A phenylalanine at the start of a helix is the landmark of this site on the ribonuclease P protein component from a Flavobacteriaceae bacterium. Nearby lie leucines, a glutamate and a run of arginines and lysines. The binder is a nanobody, and every structure and binding effect described here is computed, with none tested experimentally.

Target: MSVILSSNNKLKSAKTIDLLFSKGKYLKVPGFSLVYLKQQKKNPCGLCVGFSVGKKNQALAVNRNKTKRLMRESFRLCSGAVLNSKKTYYNLMFLCLESNPPSFSVVSDKIKSLLLSFAEAIKND

Starting nanobody: QVQLVESGGGLVQAGGSLRLSCTASGRTSDIFLRAWFRQAPGKEREFLATVSLDDGSTYYMDSVKGRFTISRDKGKNTVYLQMDSLKPEDTAVYYCTASEEDSDDGLYWGQGTQVTVSS

Predicted starting complex, target first:
Amino acid sequence: MSVILSSNNKLKSAKTIDLLFSKGKYLKVPGFSLVYLKQQKKNPCGLCVGFSVGKKNQALAVNRNKTKRLMRESFRLCSGAVLNSKKTYYNLMFLCLESNPPSFSVVSDKIKSLLLSFAEAIKND
Amino acid sequence: QVQLVESGGGLVQAGGSLRLSCTASGRTSDIFLRAWFRQAPGKEREFLATVSLDDGSTYYMDSVKGRFTISRDKGKNTVYLQMDSLKPEDTAVYYCTASEEDSDDGLYWGQGTQVTVSS
């Protein structure tokens, strides 16, 4: 069962997350972004992925958690097909900039689009 | 703990139709997404379609959009995959999945059901 995100692929370190936002490269589609950075030391699990919604965008924590859950599951479902099971050593953060939780179908489309752009951006690494 | 059982697979001629079913049992109260994958011989598992149990919205990968329809019967904890205009390329084992709220451990998977499309 290849390239399905597990708990071992979560971004966990505040230091790593700070570096990702300060030095990472951004890919954007309307209402969503992906910031990514090549790992300096390769994590044995390959990808480390996080999902974020800013308080300025969605003030209620229940809404932010719902949106993050939708992004996480969209990534889990779509990532294998897009990344072709290739192990990659990147830190990723998906960002939702919408003011209300989008529908699952909108989230899935945006996550797939960002993943396709990411795969294209890193194909020569 | 959630158990998923697929049914409805079989042999069908190209251009034909099949309807797959997947029934969930066990502790299903925290399941918020149901989905279908398939795996052809020698290939990676391929995500096909999903339905949100929270709002009913659906999402389809381009390979099946317009030909396959995911639907659900909430009262029976059952999701369906209606497959129309079947092609030999659709030959695969089809798996249903369930996504649990706040789970980091991935998806629940069924055992799979074989679909074979003859030319």

Numbering runs sequentially along each chain, without an antibody scheme. Each mutant is built on the template, the best design so far, and compared with it.

## Positions 33 and 104

The Leu33Ile/Asp104Glu mutant is predicted to bind the target better. In CDR1, Ile33 rests against target Glu73 and Phe104, as leucine did. In CDR3, Asp104's salt bridge to target Lys10 disappears, and the longer glutamate only grazes Leu5, Ser6, Ser7 and Arg76. These contacts don't explain the gain, but both mutations enter the template.

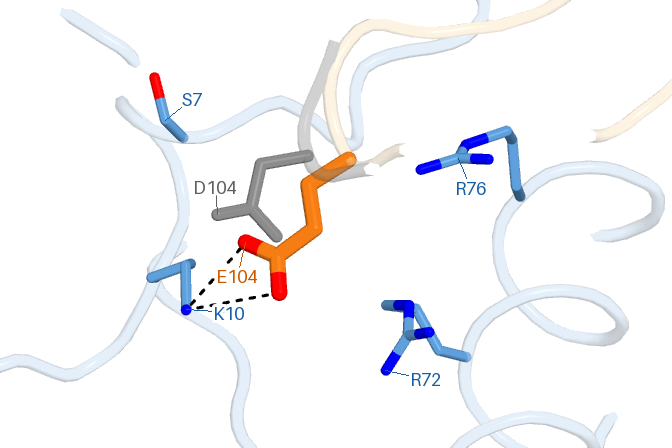
Asp104Glu near target Ser7, Lys10, Arg72 and Arg76, with the old side chain gray, the new one orange and target residues blue. Only one of the repeated predictions is pictured each time, with dashes for its possible hydrogen bonds; a bond that most other predictions lack is treated as absent in the text.

## Positions 34 and 54

Against the template, Arg34Met/Asp54Tyr wins on predicted affinity by a wide margin. CDR1 position 34 has no steady target contact either way. Asp54 in CDR2 has none in the template, but tyrosine lies against target Lys66 and Leu70 and hydrogen-bonds to Arg69. Its ring and hydroxyl plausibly suit this mix of greasy and charged surface.

Binder Phe32 also reaches Leu70, while the backbones of Thr58 and Glu100 bond to target Ser105 and Arg72, respectively. Binder Asp55 loses a bond to the target's Phe104 backbone. The pair is carried forward.

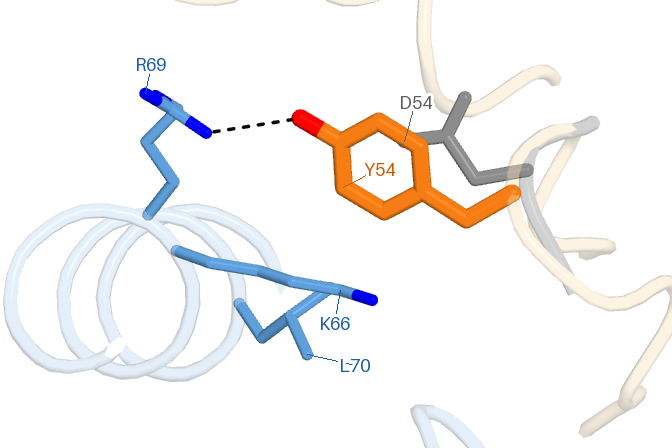
Asp54Tyr beside target Lys66, Arg69 and Leu70.

## Positions 55 and 103

Asp55Trp/Ser103Lys makes for a much worse binder in the model. Asp55 in CDR2 only brushes target Ser103 and Phe104, and the binder's own Ser103, in CDR3, skims Arg72 and Arg76. The mutant has no reliable pose, so tryptophan's bulk and lysine's charge near arginines are only possible causes.

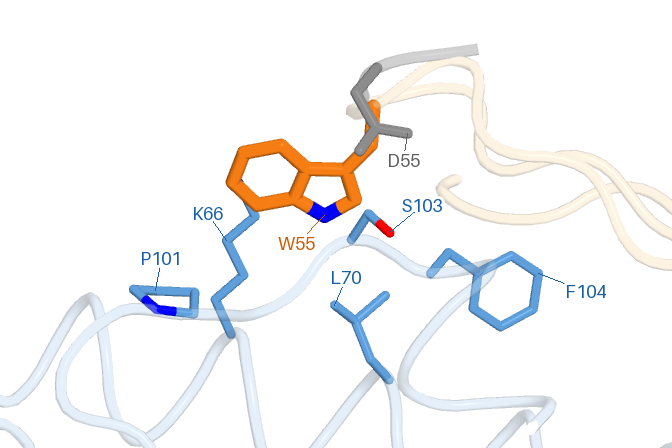
Asp55Trp laid onto the template's pose, with target Lys66, Leu70, Pro101, Ser103 and Phe104.

## Positions 57 and 106

Ser57Thr/Gly106Arg appears to impair predicted binding severely. Ser57 in CDR2 hydrogen-bonds to the target backbone at Phe104 and Ser105, and threonine keeps only the latter bond. In CDR3, Arg106 stays in marginal contact with target Arg76, a like charge. Binder Asp55 and Asp105 gain hydrogen bonds, but Tyr54 lets go of target Arg69 and Leu70, and Thr58 loses its bond.

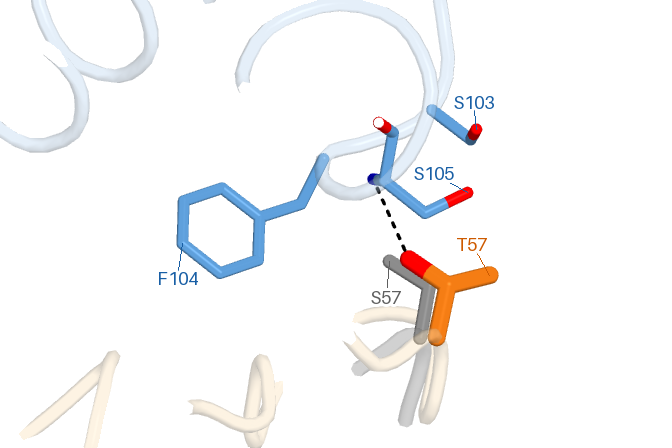
Ser57Thr beside target Ser103, Phe104 and Ser105.

## Positions 54 and 106

Should the binder carry Tyr54Phe/Gly106Ile, its affinity is expected to fall sharply. Phenylalanine lacks the hydroxyl suited to bonding with target Arg69, and isoleucine adds a branched side chain where glycine skirts target Leu5 and Arg76. The model cannot place this mutant with confidence, and either mutation could be responsible.

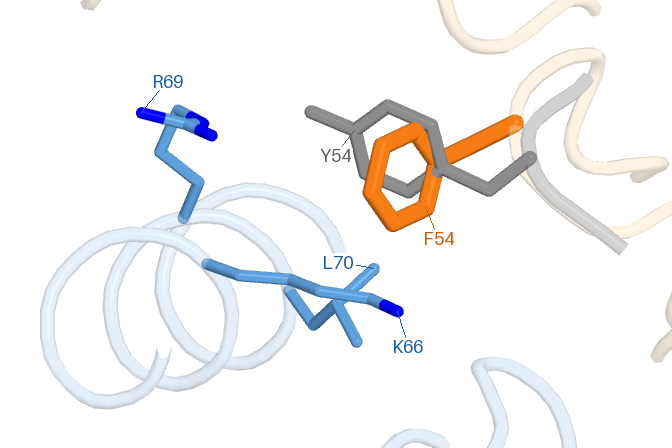
Tyr54Phe with target Lys66, Arg69 and Leu70.

## Position 55

For Asp55Asn, the prediction is that binding worsens greatly. Aspartate has little contact with target Ser103 and Phe104, yet its neutral lookalike yields no dependable pose. The negative charge may help near this basic target or support the shape of CDR2, which would also fit the tryptophan result.

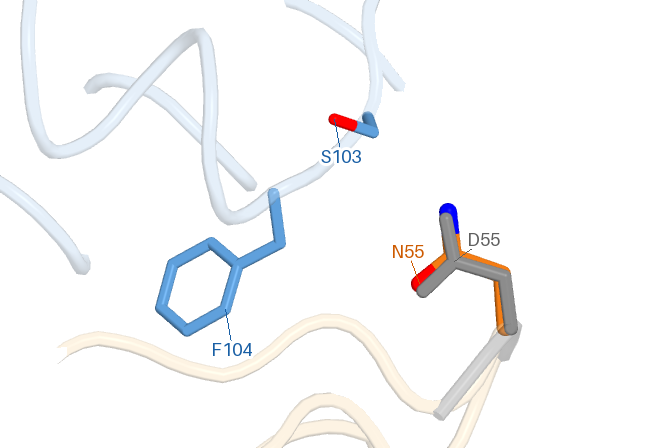
Asp55Asn laid onto the template's pose, near target Ser103 and Phe104.

## Position 52

The Ser52Thr mutant is predicted to be far less able to bind. Ser52 in CDR2 sits against target Phe104, and one extra methyl group leaves the complex without a convincing pose. There may be no room for branching beside that ring.

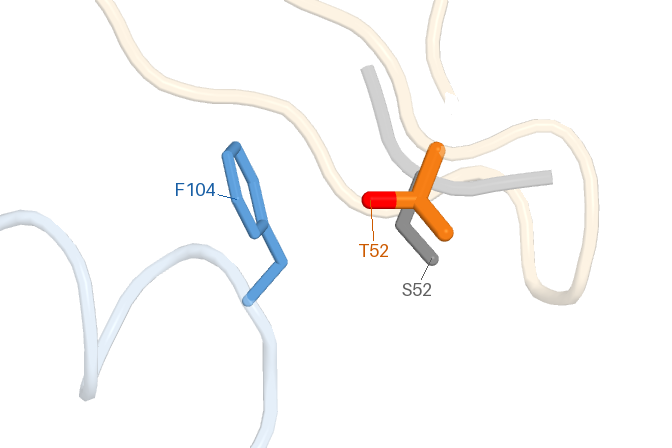
Ser52Thr next to target Phe104.

## Position 57

Against the template, Ser57Lys loses heavily on computed affinity. A long, charged chain replaces the short hydroxyl that bonds to the target's Phe104 and Ser105 backbone, and no clear pose emerges. As with threonine, the likely difficulty is matching serine's close fit.

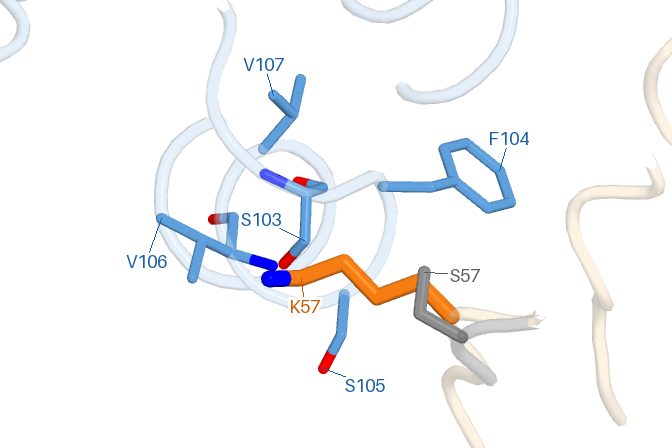
Ser57Lys laid onto the template's pose, with target Ser103, Phe104, Ser105, Val106 and Val107.

## Positions 99 and 107

Ser99Ala/Leu107Tyr, both in CDR3, makes for a worse predicted binder. Alanine still touches target Glu73 but cannot keep serine's hydrogen bond, and tyrosine retains leucine's contact with target Arg76 while losing Leu77. Binder Glu101 and Asp102 gain salt bridges to Arg69, apparently too little to offset these losses and the broken backbone bonds from Glu100 and Glu101 to target Arg72.

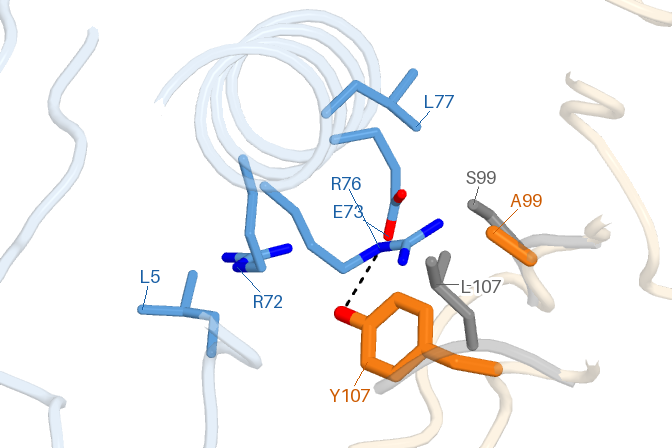
Ser99Ala/Leu107Tyr among target Leu5, Arg72, Glu73, Arg76 and Leu77.

## Position 106

Gly106Leu appears to weaken modeled binding drastically. Leucine's backbone gains a hydrogen bond to target Arg76, but binder Tyr54 loses its bond to Arg69, Glu100 its bond to Arg72, and Met61 its contact with Lys112. Such scattered losses suggest that glycine's small size or flexibility helps the whole nanobody seat itself.

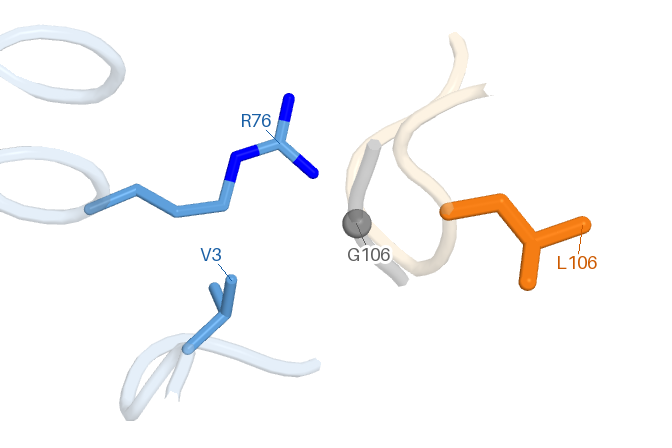
Gly106Leu near target Val3 and Arg76.

## Positions 57 and 99

With Ser57Thr/Ser99Gly, affinity is expected to drop steeply. Threonine again alters the serine that meets the target's Phe104 and Ser105 backbone, while glycine removes the side chain that bonds to target Glu73. The pose is too uncertain to show which matters more.

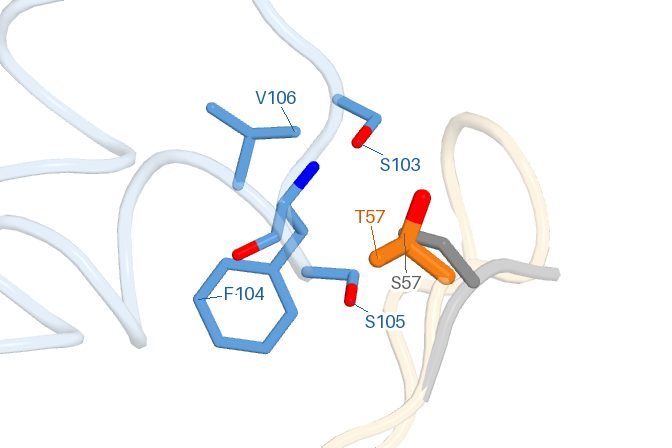
Ser57Thr laid onto the template's pose, with target Ser103, Phe104, Ser105 and Val106.

## Positions 57 and 107

For Ser57Leu/Leu107Tyr, computed binding is much worse. Leu57 has no hydroxyl to offer the target backbone, and Tyr107 puts a large ring where leucine fits against target Arg76 and Leu77. Both are plausible liabilities, though no trustworthy pose is available to check.

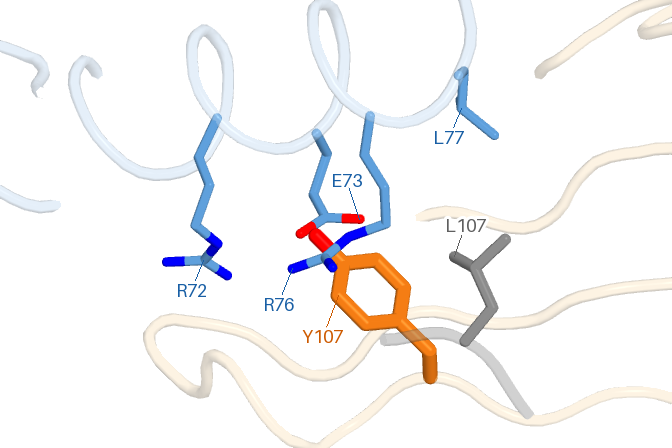
Leu107Tyr laid onto the template's pose, with target Arg72, Glu73, Arg76 and Leu77.

## Positions 33 and 54

The Ile33Leu/Tyr54Asp mutant, restoring two starting residues, is predicted to bind far less well. Leu33 keeps target Glu73 and Phe104, whereas Asp54 holds none of tyrosine's partners, Lys66, Arg69 and Leu70. Binder Ala35 also leaves target Leu77, Ser52 leaves Phe104, and Ser57 loses its bond to Ser105. The contacts point toward tyrosine's importance, without isolating it.

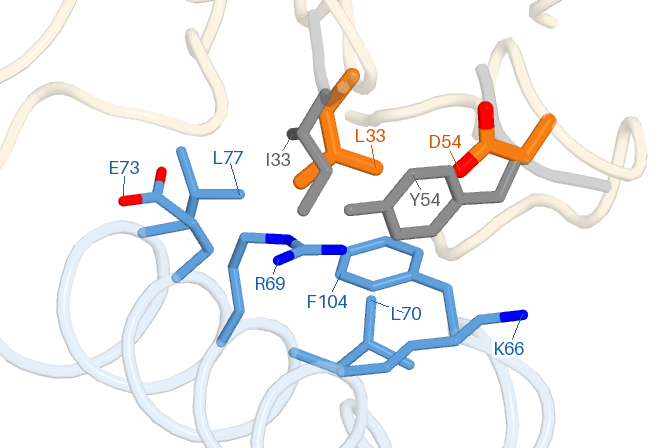
Ile33Leu/Tyr54Asp with target Lys66, Arg69, Leu70, Glu73, Leu77 and Phe104.

## Positions 59 and 107

Against the template, Tyr59Ser/Leu107Asn loses on predicted affinity. Tyr59 in CDR2 covers target Ser108, Asp109 and Lys112, while serine hardly reaches the first two. Asn107 gives up leucine's packing on target Arg76 and Leu77. The binder gains backbone bonds from Tyr60 and Glu104, but loses both of those to target Arg72 and Ala35's contact with Leu77. The smaller side chains probably bury too little surface.

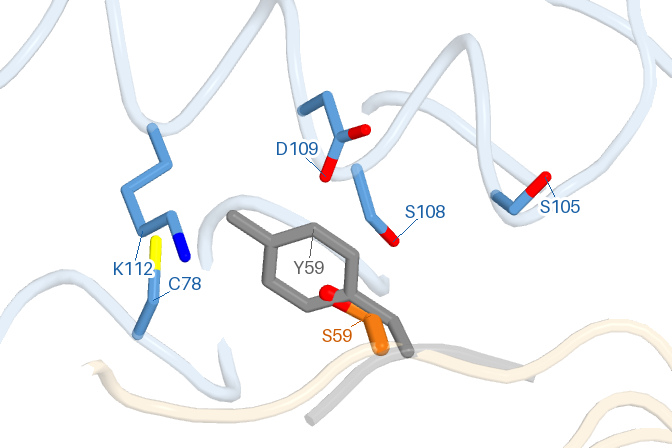
Tyr59Ser with target Cys78, Ser105, Ser108, Asp109 and Lys112.

## Position 105

Asp105Glu makes for an essentially unchanged binder in the model. This CDR3 aspartate bonds to both the side chain and backbone of target Ser7. Glutamate keeps only the side-chain bond, while binder Asp102 gains a salt bridge to target Arg69. Either acid seems acceptable, and the template keeps aspartate.

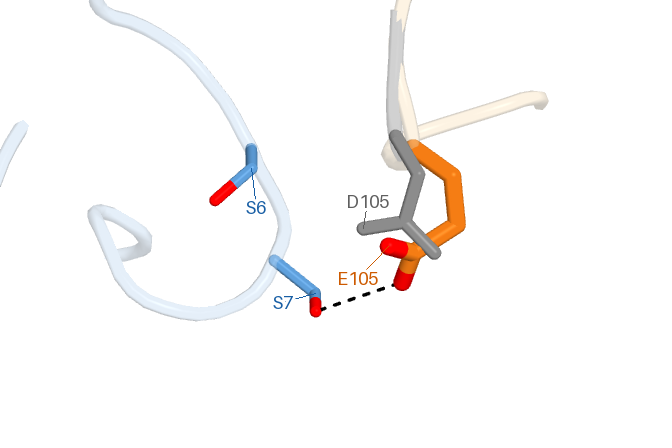
Asp105Glu beside target Ser6 and Ser7.

## Position 106 and an aromatic ring

Gly106Trp appears to damage predicted binding badly. The largest side chain replaces a glycine that just skirts target Leu5 and Arg76, and the model finds no credible pose. This fits the arginine, isoleucine and leucine mutants in suggesting little tolerance for bulk here.

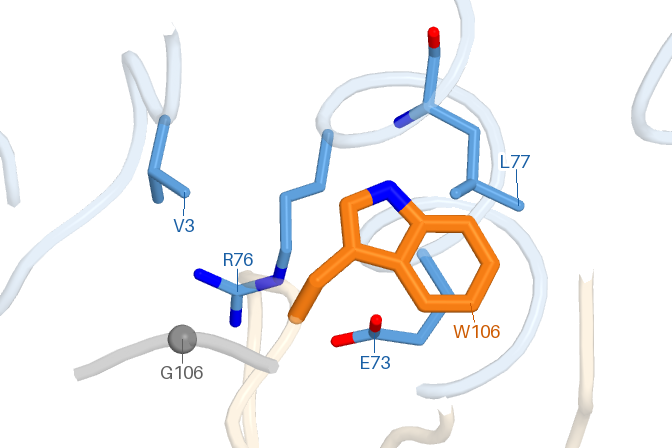
Gly106Trp laid onto the template's pose, with target Val3, Glu73, Arg76 and Leu77.

## Position 100

Should the binder carry Glu100Lys, its affinity is expected to rise. This CDR3 position bonds to target Arg72 through its backbone both before and after, and the only new contact is from framework Glu44 to the target's Met1 backbone. Neither readily explains why a positive charge helps against so basic a site. The mutation joins the template.

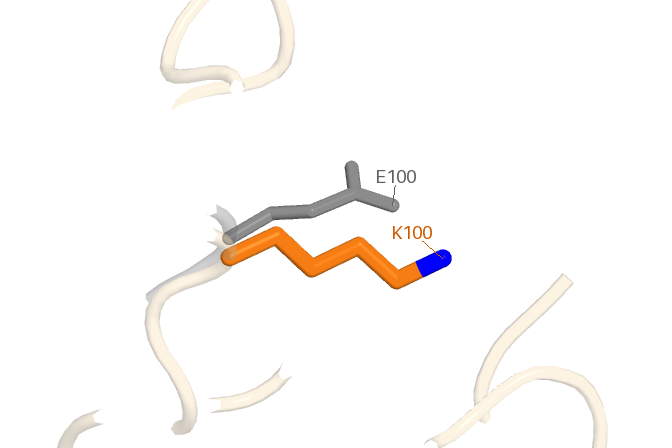
Glu100Lys, with no target residue close enough to be drawn.

## Positions 33 and 103

For Ile33Lys/Ser103His, the model reports much weaker binding. Lysine puts a charge where isoleucine packs against target Glu73 and Phe104, and histidine adds bulk where binder Ser103 now rests on target Arg72. Either could disturb the fit, and the pose remains unresolved.

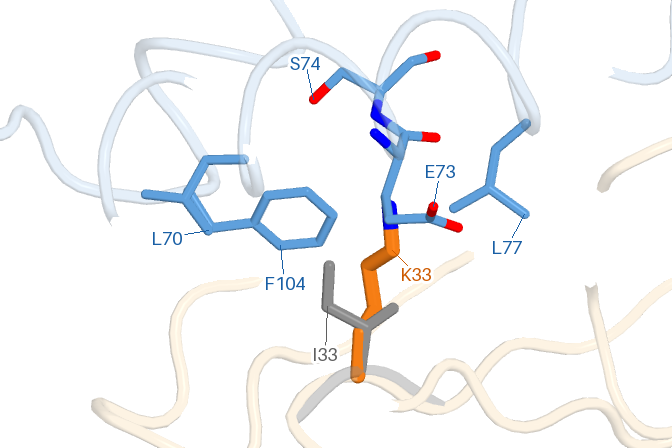
Ile33Lys laid onto the template's pose, with target Leu70, Glu73, Ser74, Leu77 and Phe104.

## What the predictions favor

The best design carries Leu33Ile/Arg34Met/Asp54Tyr/Glu100Lys/Asp104Glu. Its interface is modeled with confidence, and it is predicted to bind far better than the starting nanobody.

Final nanobody: QVQLVESGGGLVQAGGSLRLSCTASGRTSDIFIMAWFRQAPGKEREFLATVSLYDGSTYYMDSVKGRFTISRDKGKNTVYLQMDSLKPEDTAVYYCTASKEDSEDGLYWGQGTQVTVSS

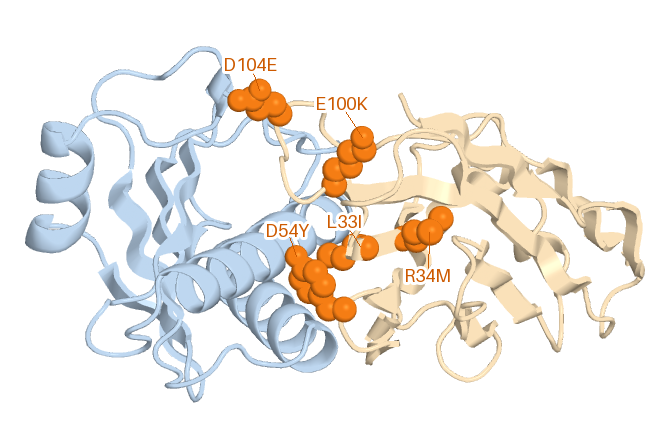
The final complex, with the target pale blue, the binder pale orange and side chains that differ from the start as orange spheres.

The predictions favor close, largely hydrophobic cover over target Leu77 and Phe104, supplied by binder Ile33, Ala35, Phe37, Phe47, Thr50 and Leu107. Binder Phe32 and Tyr54 cover the Arg69 and Leu70 patch, while Tyr59, Met61 and the acidic Asp62 meet target Lys112.

Small binder residues matter too. The models prefer serine at 52 against target Phe104, serine at 57 for backbone hydrogen bonds, aspartate at 55 and glycine at 106. Ser99's bond to target Glu73 also looks useful, though it is never tested alone. Position 100 favors lysine over glutamate, and 105 accepts either acid.

Avoid enlarging binder positions 52, 57 and 106, neutralizing 55, or giving up the packing at 54, 59 and 107. Adding acids simply because the target is basic is an unreliable guide: the favored design has two fewer than it started with.